The starting design is a 112-residue nanobody that lies across a helical face of its target, the CAI-1 autoinducer sensor kinase/phosphatase CqsS, of which the sequence shown may be a single domain. Every structure and binding effect described here is computed rather than measured.

Target: MENRKKKILVFDDEKTILDVFTIIFAENGYEVEISETSHDILERVESFQPDLILMDNWIPNIGGIQALKLLRKKEEYKNIPVIYISANSDISALAKKAEADDFIAKPFDLVALENLVGKFLCKN

Starting nanobody: EVQLVESGGGLVQAGGSLRLSCVASGITIRNNVMAWYRQPPGNERDWVATITRKGTYYADSVKGRFTVSRDNAKNTLYLQMNSLEPEDTATYYCWDLNYNIWGQGTLVTVSS

Backbone model:
């Protein structure tokens, strides 16, 4: 099992959500980077080397689905786990279209989110 | 219906204190991540304080003067504001992460 801090990259354009996710994931011992935009996903992944990505469906520019399609085309990044986030009732269908590894709906249970994150980061 | 309602704002002299309340209805706030934000006149909304299950966190500008807390029995979030300065003048908003909802705001005016 790896001893280094696990890295979480979060894409969401709501600054209040990003502020809180930074606090919560740091409390849980993770290193966190945030992005309010989706067009720069490959650049951010290259520089940060995340172990997990949280992607909001409504992220500006190209959107969550297209951003993840770009990510999945790159051989070195295609296996990074992705949790898709949306308030849309069809989130399961959206997550499948984006080829995400799992999803969580808004409004969400924070304990459920922390457990889901832990699931992916412990199975690294 | 899920709702957050702030109260306790008003006019206070510099150096004074106020306690803001944010009463939640339609949800239970136990274990929710909740925060206070403020919007000074003519400016953007700024983060003030956050409460989680594990702790409390503050903007540098209010650290040591403001305390966020909650009373689960009353389903209420509080912001105790001490040693108020004119720069603290703003509309203060309560926010709940789990539901991503805001209150209507309560105005605090600090006179010199």
């Amino acid at each position: 099992m790896e001893n280094r801090k696990k890295k979480i990259l979060v894409f969401d354009d709501e600054k209040t959500i990003l502020d809180v996710f930074t606090i919560i994931f740091a409390e849980n011992g993770y290193e966190v980077e945030i992005s309010e935009t989706s067009h720069d996903i490959l650049e951010r992944v290259e520089s940060f080397q995340p172990d997990l990505i949280l992607m909001d469906n409504w992220i500006p520019n190209i959107g969550g689905i297209q951003a993840l399609k770009l990510l999945r085309k790159k051989e070195e990044y295609k296996n990074i786990p992705v949790i898709y986030i949306s308030a849309n009732s069809d989130i399961s269908a959206l997550a499948k279209k984006a080829e995400a590894d799992d999803f969580i709906a808004k409004p969400f249970d924070l304990v459920a989110l922390e457990n889901l994150v832990g699931k992916f980061l412990c199975k690294n | 219906e899920v709702q957050l309602v702030e109260s306790g704002g008003g006019l206070v002299q510099a150096g004074g204190s106020l306690r803001l309340s944010c009463v939640a209805s339609g949800i239970t706030i136990r274990n929710n991540v909740m925060a206070w934000y403020r919007q000074p006149p003519g400016n953007e909304r700024d983060w003030v304080a956050t409460i989680t299950r594990k702790g409390t966190y503050y903007a540098d500008s209010v650290k040591g003067r403001f305390t966020v807390s909650r009373d689960n029995a009353k389903n209420t979030l509080y912001l105790q504001m001490n040693s108020l300065e004119p720069e603290d003048t703003a509309t203060y908003y309560c926010w709940d992460l789990n539901y991503n909802i805001w209150g209507q705001g309560t105005l605090v005016t600090v006179s010199s």

Numbering runs sequentially along each chain, without an antibody numbering scheme. In the binder's CDR3, W95 and L97 cover the target's I17 and V20, while N98, Y99 and N100 meet its loop residues F108, P107 and E14, respectively. In CDR2, T52 and Y57 hydrogen-bond to the target's E27, and K54 to its N28. CDR1 contributes V33, against the target's V20, I24 and L110, and framework residues line the target's T16, D19 and I23. Each variant carries substitutions in the binder and is compared with the parent, the best design so far.

Suppose there is budget only for variants that improve binding. Does N98R+N100Y qualify?

Prediction: It qualifies; computed binding goes up. In CDR3, R98 trades the asparagine's hydrogen bonds to the backbone of the target's F108 for a salt bridge with D109. Y100 gives up a hydrogen bond to the target's E14 but spreads its ring over I17, K106, P107 and F108. Either exchange could explain the gain, and both are carried forward.

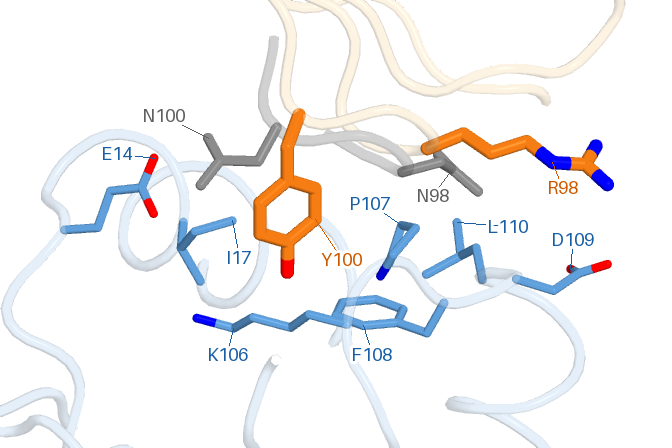
N98R+N100Y near the target's E14, I17 and K106 to L110, with old side chains gray, new ones orange and target residues blue. Dashes in these pictures mark polar contacts in a single prediction; the description keeps to bonds found in a majority of the models.

Might L97F+Y100N be expected to bind the target more poorly?

Prediction: No; it should bind better. The parent's L97 reaches only the target's V20, whereas F97 also meets I17, F21, F108 and L110. The restored N100 regains its hydrogen bond to the target's E14, although the binder's R98 loses its salt bridge. A larger ring plausibly fills this hydrophobic patch better, but the reversion may contribute too. This variant becomes the parent.

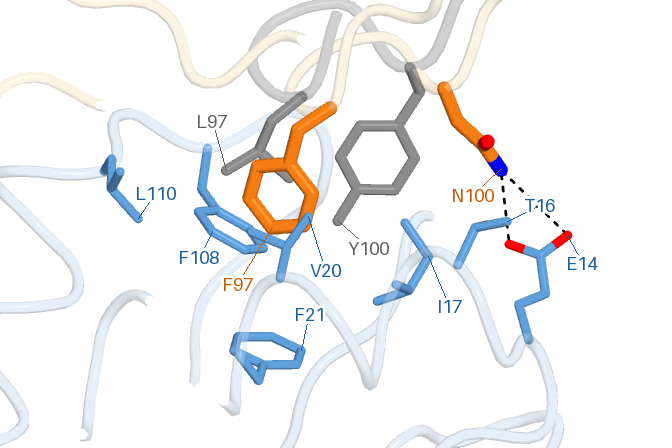
L97F+Y100N with the target's E14, I17, V20, F21, F108 and L110.

Compared with the parent, does N32H+V33A improve binding?

Prediction: Yes, modelled binding improves. In CDR1, neither asparagine nor histidine at 32 holds a lasting contact, and A33 only grazes the target's V20 and L110, which valine rested against. Elsewhere, the binder's R53 gains contact with the target's V111, and R98 with D109. The smaller side chain may let neighboring loops settle, though the local contacts do not explain the gain. Both substitutions stay in the parent.

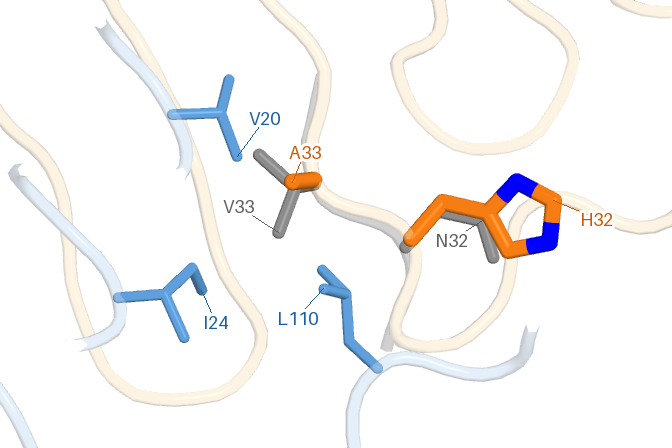
N32H+V33A with the target's V20, I24 and L110.

Does F97L+R98F reduce the binder's affinity?

Prediction: Yes, predicted affinity falls sharply. L97 keeps the target's I17, V20 and F21 but no longer reaches F108 or L110. F98 lies against the target's F108 and D109 as arginine did, but offers the aspartate no positive charge. New framework contacts apparently cannot compensate, and the parent stays.

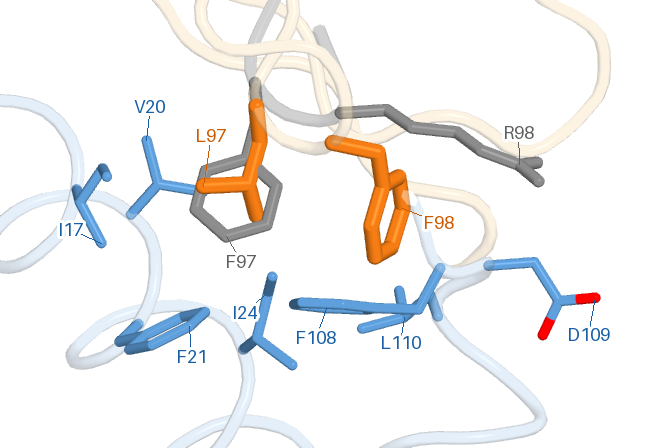
F97L+R98F with the target's I17, V20, F21 and F108 to L110.

If only stronger binders earn a place, does Y57R+R98K earn one?

Prediction: It doesn't; computed binding is about flat. In CDR2, R57 still rests on the target's I23 but loses tyrosine's contact and hydrogen bond with E27. K98 lies along the target's P107 and F108 and forms a salt bridge with D109. The effects may cancel, or both may be small. The parent is kept, but lysine looks tolerable at 98.

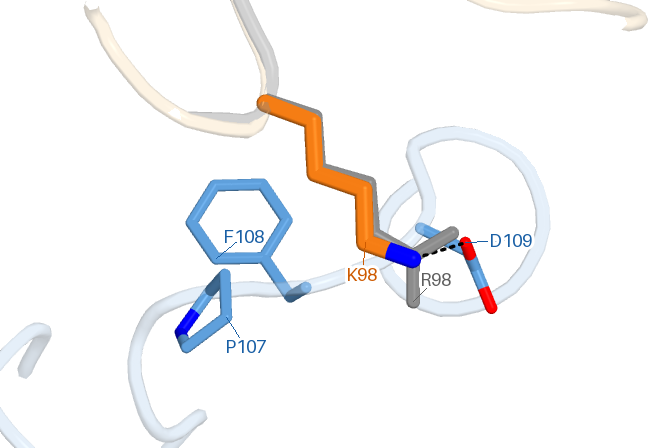
R98K with the target's P107, F108 and D109.

Should we expect poorer binding from K54T+R98Y?

Prediction: Yes, much poorer binding is expected. The short T54 loses lysine's hold on the target's E27 and N28. Nearby, the binder's T52 lets go of E27, and R53 loses its salt bridge with the target's E114. Y98 covers the target's P107 to D109 but is uncharged. Removing two positive charges beside an acidic surface is a plausible cause, and neither substitution is retained.

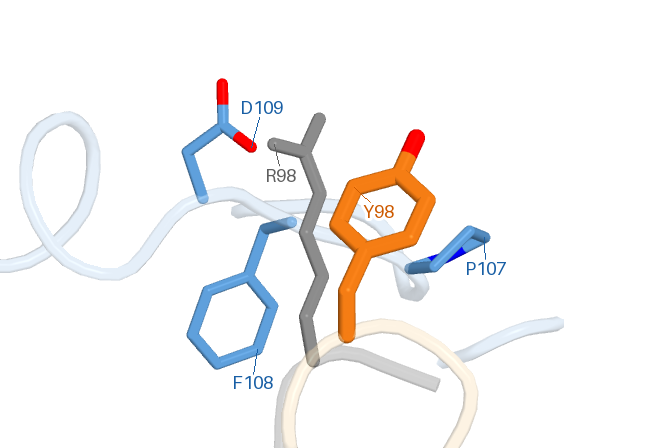
R98Y with the target's P107, F108 and D109.

Set beside the parent, does W95H+R98Y bind better?

Prediction: No, modelled binding declines steeply. The binder's W95 spans the target's T16, I17 and V20, while the smaller, more polar histidine reaches only T16. Y98 keeps arginine's contacts with the target's F108 and D109, without the charge. Lost hydrophobic cover probably adds to any cost at 98. The parent remains.

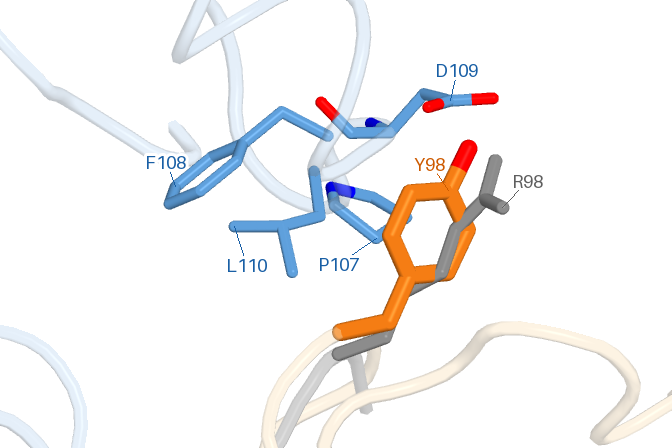
R98Y with the target's P107, F108, D109 and L110.

Does Y57D+R98S weaken affinity for the target?

Prediction: Yes, predicted affinity drops a long way. D57 scarcely reaches the target's I23 and replaces a hydrogen-bond partner of E27 with a like charge. S98 hydrogen-bonds to the backbone of the target's F108 but leaves D109, and the binder's F97 shifts from the target's L110 toward I24. Shorter side chains and a more negative binder both seem ill suited here, and the variant is set aside.

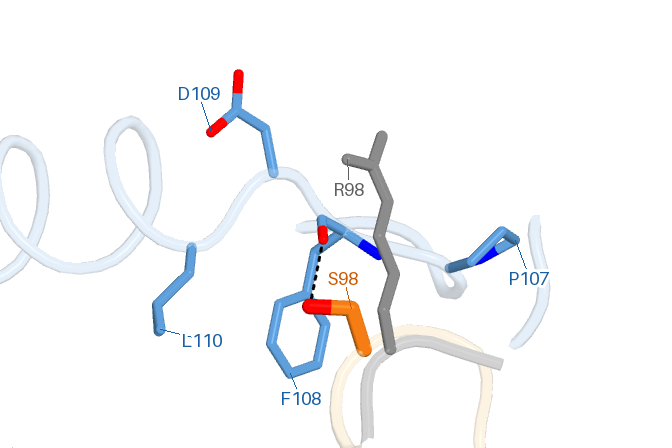
R98S beside the target's P107 to L110.

With a budget for improvements alone, does W95Y+F97H make the cut?

Prediction: It doesn't; computed binding goes far down. Y95 touches only the target's T16, and H97 only T16 and V20, so neither covers I17, F21, F108 or L110. The binder's R53 also loses the target's V111 and E114. Aromatic character alone seems insufficient, with size and hydrophobicity probably both mattering. The parent is unchanged.

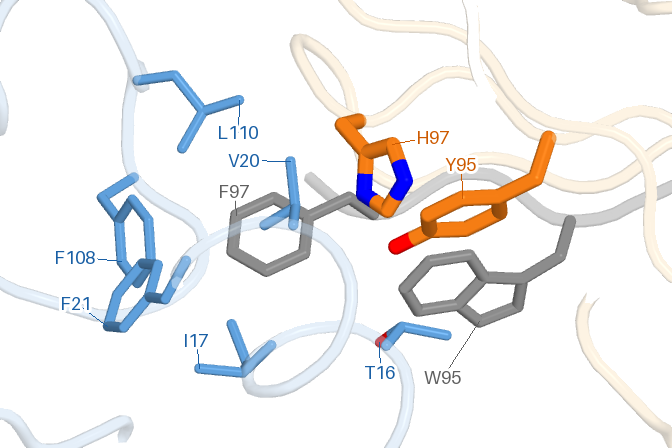
W95Y+F97H with the target's T16, I17, V20, F21, F108 and L110.

Might F97Y+Y99L bind more poorly than the parent?

Prediction: Yes, it should bind far more poorly. Y97 keeps most of phenylalanine's contacts but loses the target's F108, and its hydroxyl may be awkward in so nonpolar a patch. L99 gives up tyrosine's contact with the target's P107, a residue that stacks well against aromatic rings. Either change could be responsible, and both are dropped.

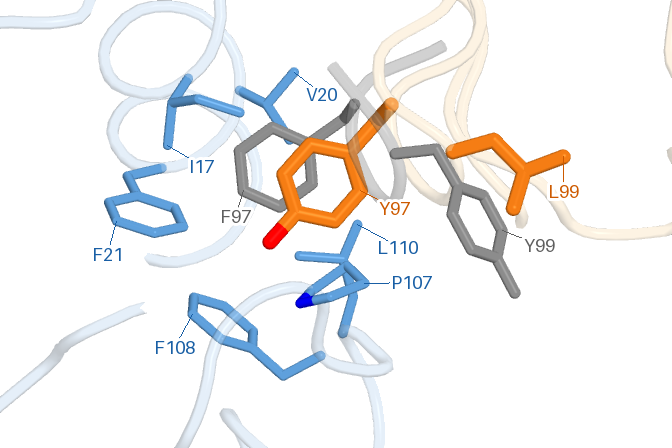
F97Y+Y99L with the target's I17, V20, F21, P107, F108 and L110.

Does Y57W+Y99L improve on the parent's binding?

Prediction: No, modelled binding is far worse. The substitutions remove the tyrosines that meet the target's I23 and E27 on one side and P107 on the other. The variant cannot be placed reliably on the target, so there are no new contacts to explain the loss. The parent stands.

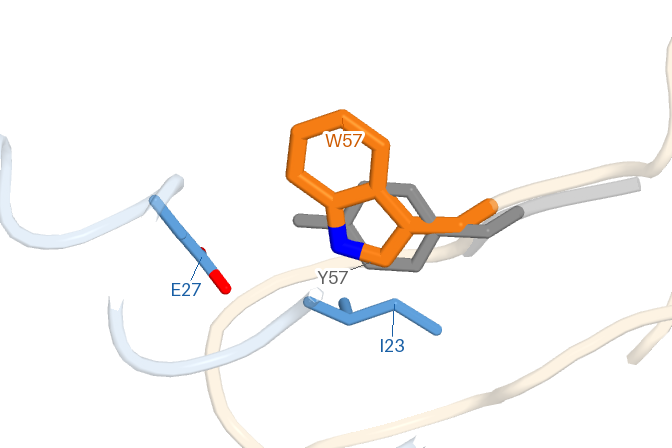
Y57W with the target's I23 and E27.

Does G55Y+N100W lower the binder's affinity?

Prediction: Yes, predicted affinity is much lower. In the parent, G55 of CDR2 just brushes the target's E27, and N100 hydrogen-bonds to E14. The variant's position on the target is uncertain, so crowding by the large rings is only a guess, especially as position 100 has accommodated tyrosine. Neither substitution goes forward.

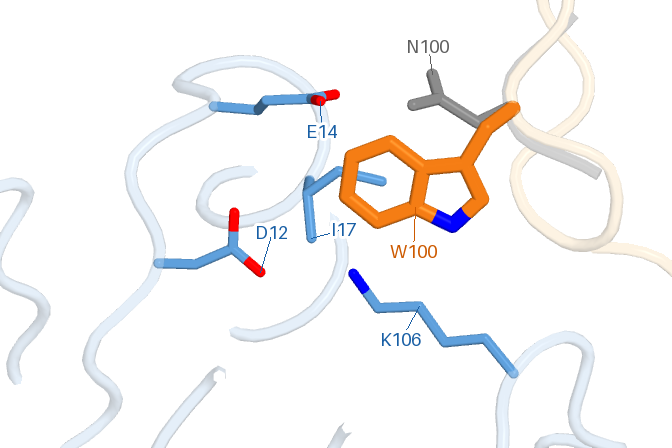
N100W, laid onto the earlier design's pose, with the target's D12, E14, I17 and K106.

If a variant must bind better to be worth making, is T52S+Y99F worth it?

Prediction: It isn't; computed binding falls heavily. S52 keeps the hydrogen bond to the target's E27 but, lacking threonine's methyl group, no longer nestles against I24 and E27. F99 still meets the target's P107. The binder's Y57 and R98 also loosen against the target's E27 and D109. These modest changes only partly explain so large a loss, and the parent is retained.

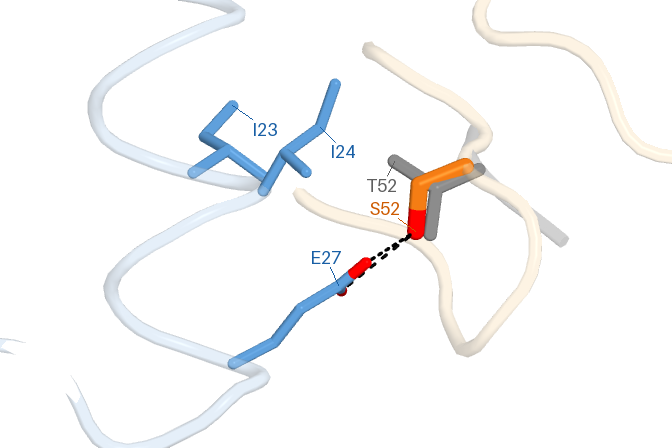
T52S with the target's I23, I24 and E27.

Would R53Y+Y57D be expected to bind less well?

Prediction: Yes, far weaker binding is expected. The parent's R53 lies against the target's V111 and pairs with E114, a salt bridge tyrosine cannot make. Aspartate at 57 again puts negative charge where the parent meets the target's E27. Charge mismatch is plausible, but no dependable bound arrangement emerges to support it. The parent stays.

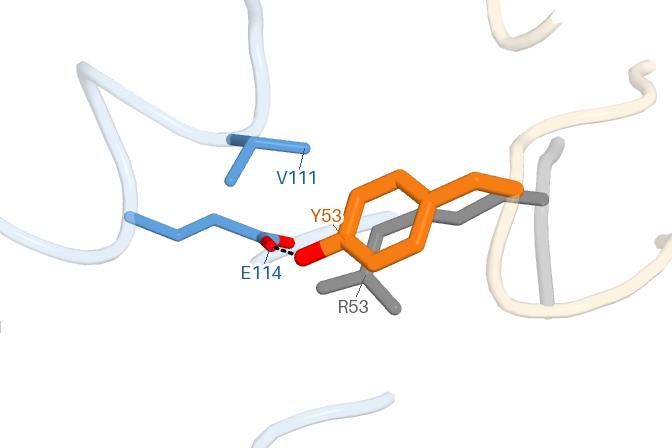
R53Y with the target's V111 and E114.

Relative to the parent, is binding improved by G55R+Y57I?

Prediction: No, modelled binding declines, though less drastically. R55 adds a salt bridge to the target's E27, while I57 keeps I23 but loses E27. The new charge pair may be too exposed to repay the loss of tyrosine or of glycine's backbone freedom. Since the R57 variant also loses that E27 contact and holds level, its loss is unlikely to be the whole explanation. The variant is not kept.

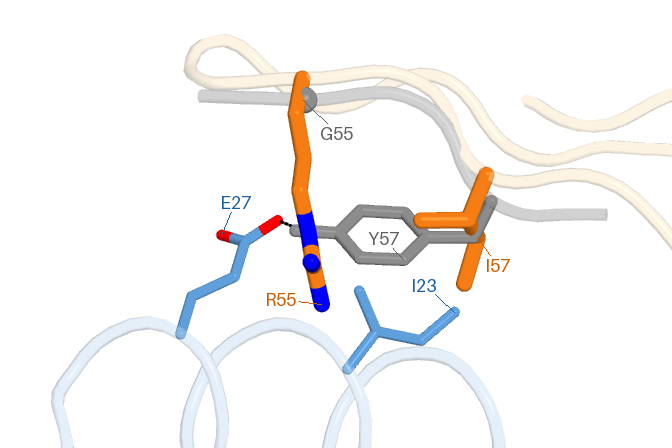
G55R+Y57I with the target's I23 and E27.

Does F97Y+N100D cost the binder affinity?

Prediction: Yes, predicted affinity decreases greatly. Y97 again keeps most of the hydrophobic patch, this time missing the target's F21. D100 cannot donate asparagine's hydrogen bond to the target's E14 and probably repels it. The binder's R98 and Y99 also lose the target's D109 and P107, respectively. The parent is unchanged.

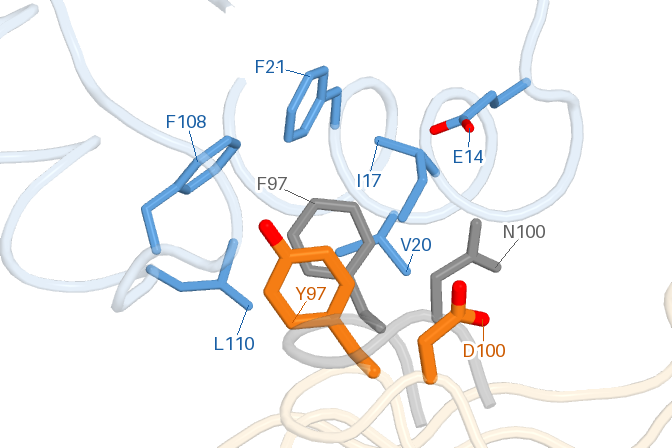
F97Y+N100D with the target's E14, I17, V20, F21, F108 and L110.

On a budget reserved for better binders, does W95V+R98H qualify?

Prediction: It doesn't; computed binding is much weaker. V95 appears too short to reach the target's T16, I17 and V20, and the binder's F97 slips from the target's I17 and F21 toward T16, suggesting that tryptophan helps position it. H98 touches the target's D109 and L110 but is likely to be mostly uncharged. Both substitutions are discarded.

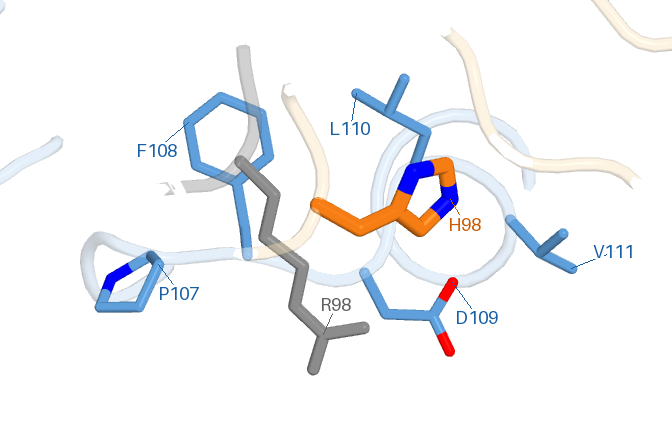
R98H with the target's P107 to V111.

The best design overall carries N32H+V33A+L97F+N98R, with asparagine back at 100. It has a confidently modelled interface and is predicted to bind far better than the start.

Final nanobody: EVQLVESGGGLVQAGGSLRLSCVASGITIRNHAMAWYRQPPGNERDWVATITRKGTYYADSVKGRFTVSRDNAKNTLYLQMNSLEPEDTATYYCWDFRYNIWGQGTLVTVSS

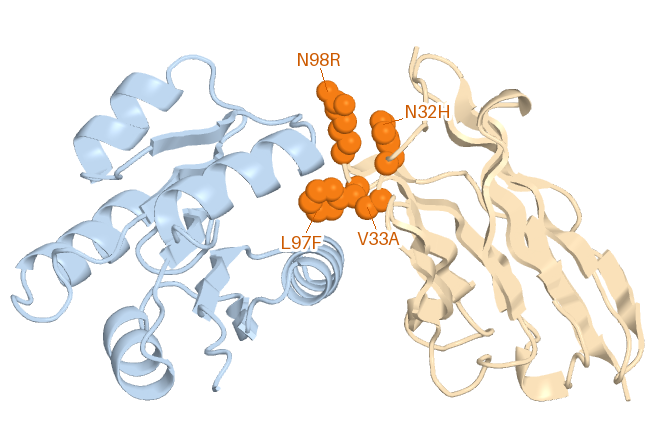
The final complex, with the target pale blue, the binder pale orange and side chains that differ from the start as orange spheres.

Because substitutions come in pairs, the preference at any single position is an inference. The predictions favor large hydrophobic rings at the center, with the binder's W95 over the target's T16, I17 and V20, and F97 in the patch formed by I17, V20, F21, F108 and L110. Beside them, they favor arginine or perhaps lysine at binder position 98 near the target's D109, tyrosine at 99 on P107, and neutral asparagine at 100 for E14.

In CDR2, the predictions favor T52 and Y57 against the target's I23, I24 and E27, although arginine may serve at 57. They also favor keeping G55, with the positive R53 and K54 facing the target's E114 and E27. In CDR1, they favor histidine at 32 paired with a small alanine at 33. The changes to avoid, by these predictions, are smaller or more polar residues at 95 and 97, acidic residues at 57 and 100, and loss of positive charge at 53, 54 or 98.